# Side-chain edits at a nanobody interface with the ferric uptake regulation protein

The surface that the nanobody covers on the bacterial ferric uptake regulation protein has two main parts: a pair of helices with the loop between them, and a group of strands bordered by another helix. It presents hydrophobic side chains, exposed backbone and charges of both signs.

Target sequence: MNKDNIIKVLEKSGLHASHHRLKILEFLNDNRVHPSADDIYKNLLTEIPTLSKTTVYNTLKVFLDKKIVSMVTTEDDEIRYDYSEEPHLHFRCKKCGVLYDIFHECDTLKQQEIEGHLITEHYLYFRGICSICRKTKEKE

Starting nanobody: QVQLVESGGGLVQAGGSLRLSCAASGFVVSLHHMYWYRQAPGKEREWVAAIYPRSDRTEYADSVKGRFTISRDNAKNTVYLQMNSLKPEDTAVYYCYVYNRGHYWGQGTQVTVSA

All structures and effects on binding are computed rather than measured, with designs compared by a model's score for the interface. Numbering is sequential along each chain, not by an antibody scheme. Each variant is made from and compared with the template, the best design so far.

## Y to K at positions 99 and 103

This CDR3 variant is predicted to bind more weakly than the starting template. Binder Y99 lies against target V98 and Y100 and hydrogen-bonds to the backbone of target D101, while binder H103 also rests on target Y100. Neither lysine holds a steady contact, and the pose shifts. Flexible, charged chains seem poor substitutes for rings here.

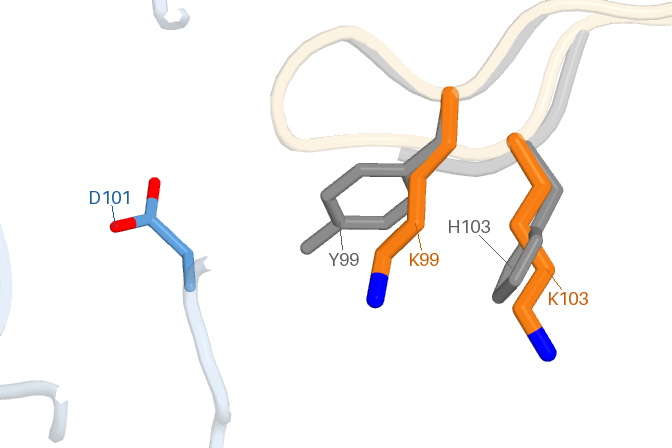
Y to K at positions 99 and 103 near target D101, with the old binder laid onto the new pose, old side chains gray, new ones orange and target residues blue. Throughout, dashed lines are the polar contacts of just the one model drawn; the text goes by what most predictions agree on, which may be fewer bonds.

## V to T at position 28, H to Y at position 32

The calculation disfavors these CDR1 edits. Threonine adds a hydrogen bond to target N31. Tyrosine retains histidine's packing on target N31 and V33 and bonds to the backbone of target R32. Binder H33 loses touch with target G97, but the contacts do not clearly explain the decline.

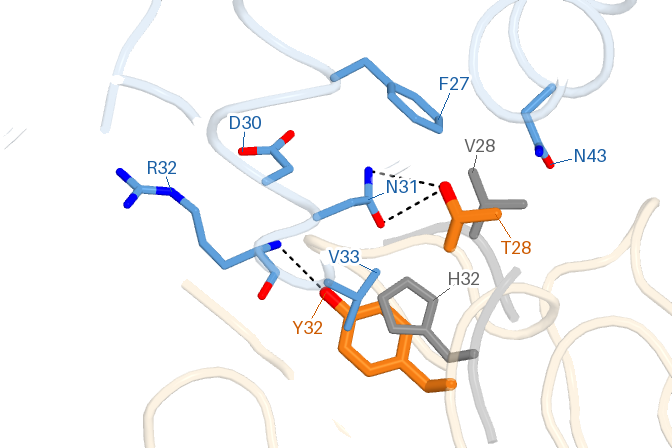
V to T at position 28 and H to Y at position 32, with target N31, R32, V33 and N43.

## H to Y at position 32, H to R at position 33

This CDR1 pair is inferior by the score. Tyrosine again bonds to the backbone of target R32, but stops packing on target N31. Arginine preserves H33's hydrogen bond to the backbone of target C96 while giving up target G97 and V98, so reduced coverage of the strand may contribute.

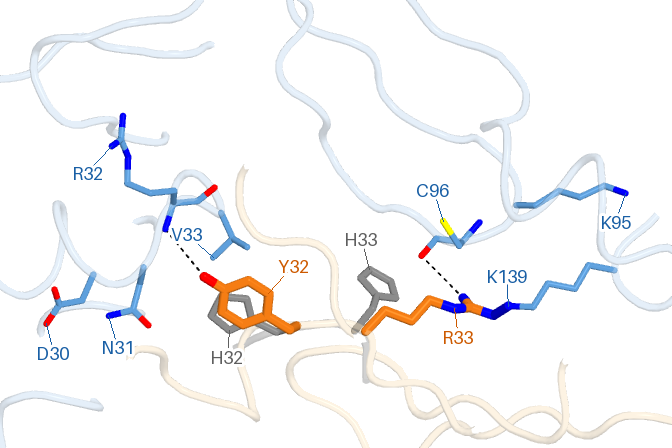
H to Y at position 32 and H to R at position 33, with target R32, V33 and C96.

## V to T at position 28, Y to I at position 52

Predicted affinity is essentially unchanged, and the template stays. Threonine trades packing on target N31 for an extra hydrogen bond to it. In CDR2, binder Y52 only grazes target K95 and C96, so little seems lost when isoleucine makes no stable contact.

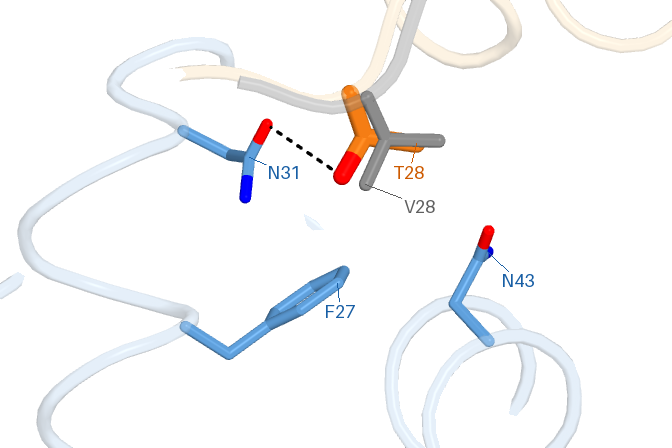
V to T at position 28, with target F27, N31 and N43.

## G to L at position 26, F to D at position 27

These edits are expected to reduce affinity sharply, and no reliable pose emerges. Both original CDR1 residues merely brush target D30, with binder F27 also near target N31. Aspartate might repel target D30, or the loop may need its phenylalanine for internal support.

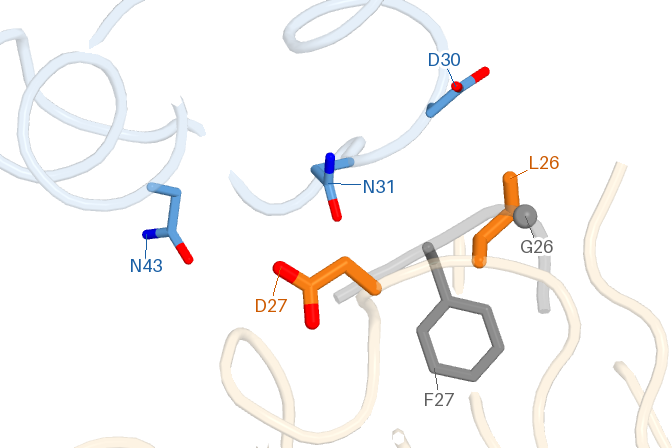
G to L at position 26 and F to D at position 27, laid onto the template's pose beside target D30 and N31.

## H to F at position 32, H to I at position 33

The variant is about level by the score and is not adopted. Phenylalanine reproduces the packing on target N31 and V33. Isoleucine cannot hydrogen-bond to target C96, but lies against it and target V98, suggesting that nonpolar contact can replace that bond.

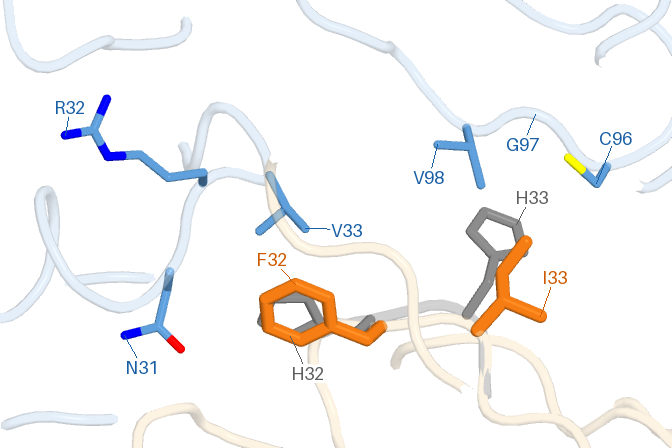
H to F at position 32 and H to I at position 33, with target N31, V33, C96 and V98.

## G to D at position 26, Y to N at position 99

Weaker binding is predicted for this pair. Aspartate, like glycine, scarcely reaches target D30. Asparagine loses all of tyrosine's contacts with target V98, Y100 and D101, and the pose shifts as it does with lysine at 99. The ring plausibly holds CDR3 on the strand.

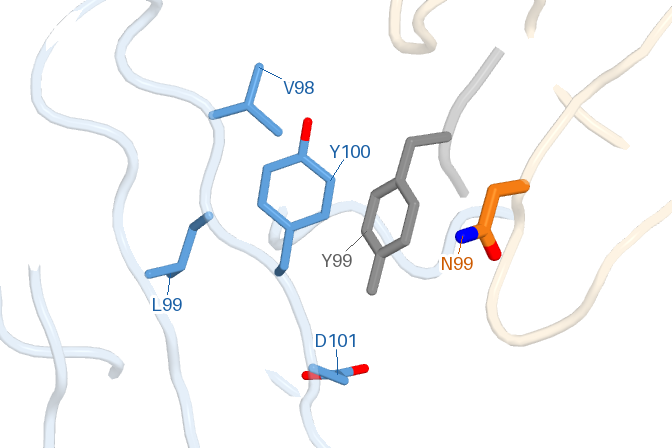
Y to N at position 99, with target V98, Y100 and D101.

## V to E at position 28, Y to M at position 99

The calculation strongly disfavors this variant. Glutamate keeps valine's contacts with target N31. Methionine reaches target Y100 but misses target V98 and the D101 backbone, so hydrophobicity alone may be insufficient, although glutamate's charge could share the cost.

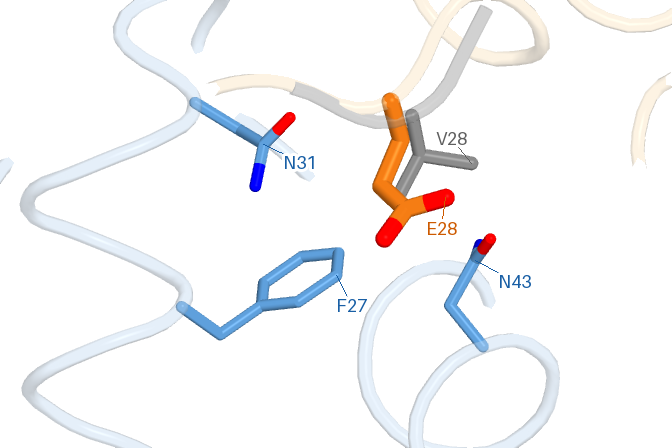
V to E at position 28, with target F27, N31 and N43.

## H to V at position 32, H to K at position 103

This combination is far inferior by the score. The shorter valine retains target V33 but loses target N31, and lysine leaves target Y100 to hydrogen-bond with target S131. The new bond apparently cannot offset the removal of two packed rings.

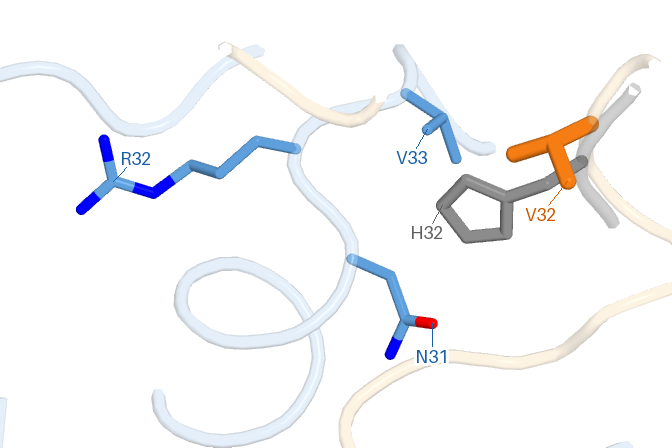
H to V at position 32, with target N31, R32 and V33.

## L to M at position 31, R to W at position 54

These edits are expected to reduce affinity. In CDR1, methionine keeps leucine's contact with target F27 and exchanges target D39 for V33 and N43. In CDR2, tryptophan rests on target N43 but forfeits arginine's salt bridge to target D39. Losing that bridge may outweigh relief from the like charge of target R80.

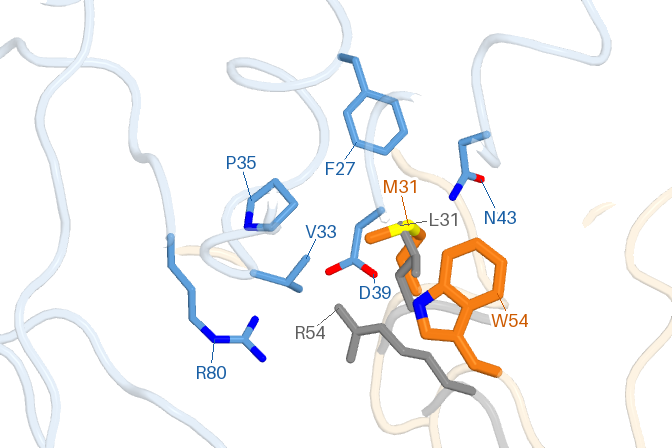
L to M at position 31 and R to W at position 54, with target F27, D39, N43 and R80.

## L to V at position 31, R to L at position 101

Predicted binding is much weaker, with no dependable pose. In the template, binder R101 of CDR3 forms salt bridges with target D82 and D101 and lies against target R32 and F103. Leucine cannot pair with those acids, and valine at 31 may also fall short of target F27 and D39.

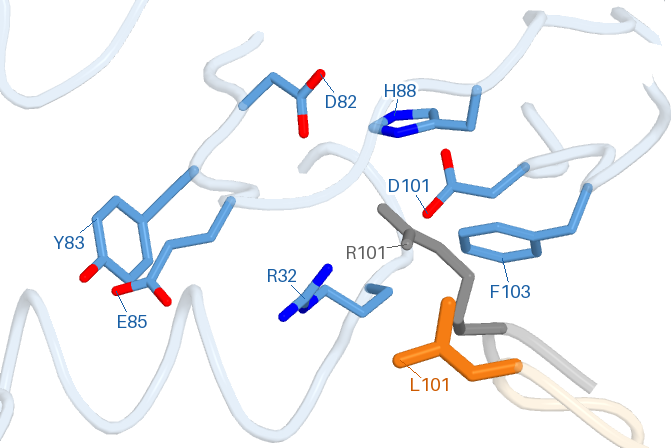
R to L at position 101, with target R32, D82, D101 and F103.

## H to Y at position 32, H to E at position 33

This pair is heavily disfavored by the calculation. Tyrosine again exchanges packing on target N31 for a bond to the target R32 backbone. Glutamate lies against target C96 and V98 without histidine's hydrogen bond. Because isoleucine is tolerated with the same contacts, placing a charge on this nonpolar patch is a likely cost.

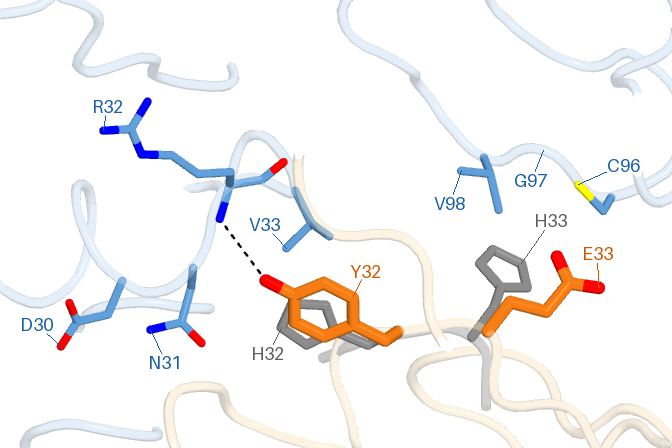
H to Y at position 32 and H to E at position 33, with target R32, V33, C96 and V98.

## G to T at position 26, Y to F at position 35

This CDR1 variant is predicted to bind more tightly and becomes the template. Threonine remains marginal to target D30. Phenylalanine extends tyrosine's packing from target V98 to C96, and binder Y37 gains target T136. Removing the hydroxyl may suit this nonpolar spot, though neither edit is tested alone.

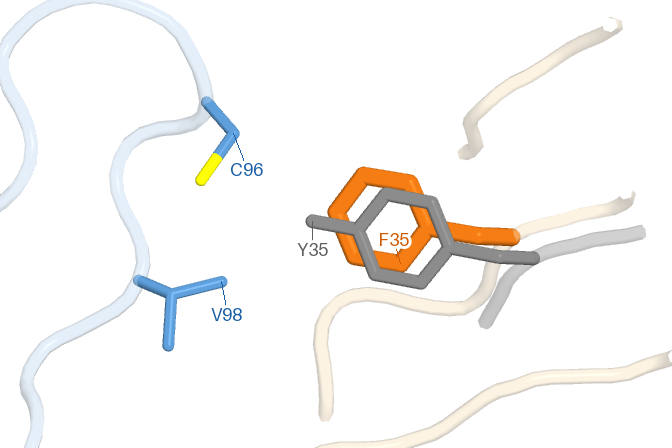
Y to F at position 35, with target C96 and V98.

## L to G at position 31, N to E at position 100

The variant is far inferior to the new template by the score, and its pose is uncertain. Glycine removes the side chain that meets target F27 and D39. Binder N100 in CDR3 hydrogen-bonds to the backbone of target D30 and R32, and glutamate, lacking a side-chain donor, probably cannot do likewise.

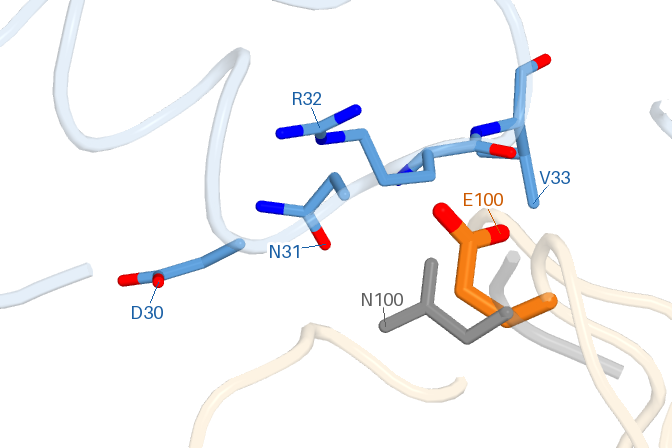
N to E at position 100, laid onto the template's pose beside target D30 and R32.

## F to L at position 35, R to K at position 101

A reduction in affinity is expected here. Leucine loses the ring's hold on target C96 and V98. Lysine keeps both salt bridges and adds one to target E85, but leaves target F103. Charge pairing alone seems unable to make up for the lost packing.

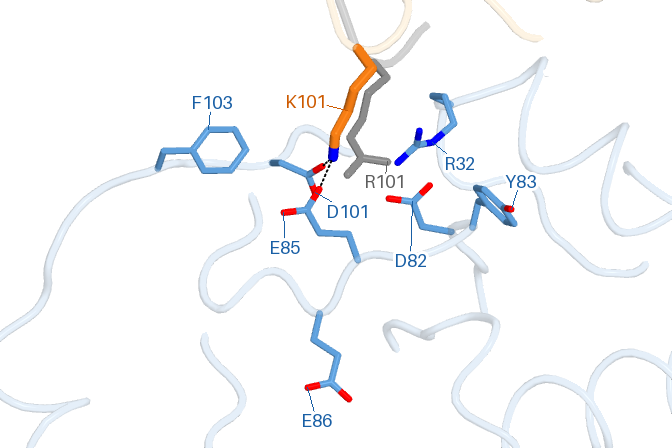
R to K at position 101, with target D82, E85, D101 and F103.

## Y to W at position 99, R to L at position 101

The calculation strongly disfavors these CDR3 edits and finds no trustworthy pose. Leucine again removes the charge that pairs with target D82 and D101. Tryptophan may be too bulky for tyrosine's place on target V98 and Y100, but its effect cannot be separated.

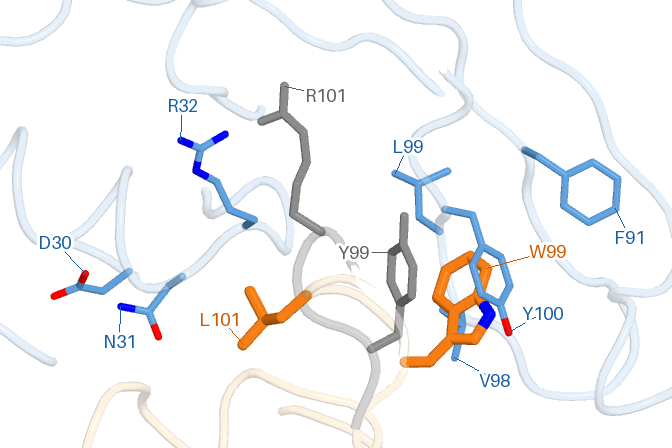
Y to W at position 99 and R to L at position 101, laid onto the template's pose near target R32, V98 and Y100.

## L to I at position 31, Y to N at position 52

This pair is expected to enhance affinity and is carried forward. Isoleucine keeps target F27 and D39 and adds target N31, V33 and P35. Asparagine makes no lasting contact where tyrosine had little, and binder Y37 loses target T136. The branched side chain's broader fit is the likelier explanation, although the edits come together.

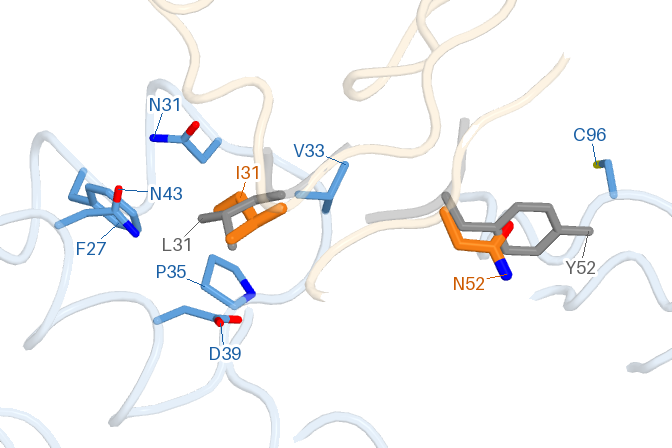
L to I at position 31 and Y to N at position 52, with target F27, N31, V33, P35 and D39.

## The resulting design and the target's preferences

The best design overall carries G to T at position 26, L to I at position 31, Y to F at position 35 and Y to N at position 52. It is superior to the start by the score, and its interface is predicted with confidence.

Final nanobody: QVQLVESGGGLVQAGGSLRLSCAASTFVVSIHHMFWYRQAPGKEREWVAAINPRSDRTEYADSVKGRFTISRDNAKNTVYLQMNSLKPEDTAVYYCYVYNRGHYWGQGTQVTVSA

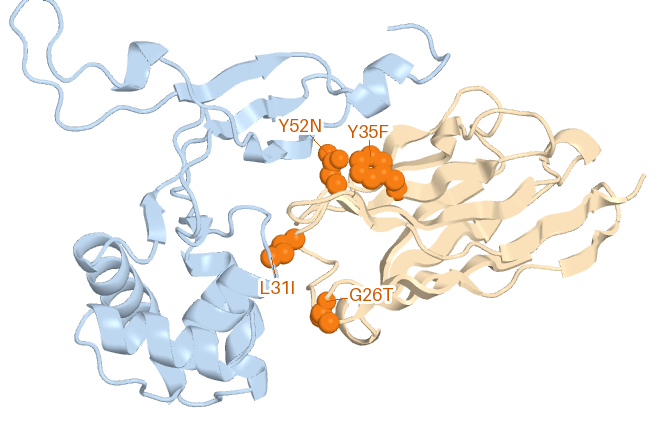
The final complex, with the target pale blue, the binder pale orange and side chains that differ from the start as orange spheres.

Because edits come in pairs, preferences at single positions are inferences. Against the target's helices and loop, the predictions favor isoleucine at binder position 31, histidine or phenylalanine at 32, and arginine at 54 opposite target D39. Along the strand, they favor histidine or isoleucine at 33, phenylalanine at 35, tyrosine at 99 and histidine at 103. Binder N100 supplies backbone hydrogen bonds, and R101 combines packing with salt bridges to target D82 and D101. Binder Y37 and Y97, never edited, cover target I132, while positions 26 and 52 make little contact and can accept change.

The predictions argue against charge at binder positions 27, 33, 100 and 103, tyrosine or valine at 32, smaller side chains at 31 and 35, any tested replacement of Y99, and loss of the positive charge at 101. Overall, they favor closer nonpolar packing with the existing salt bridges preserved.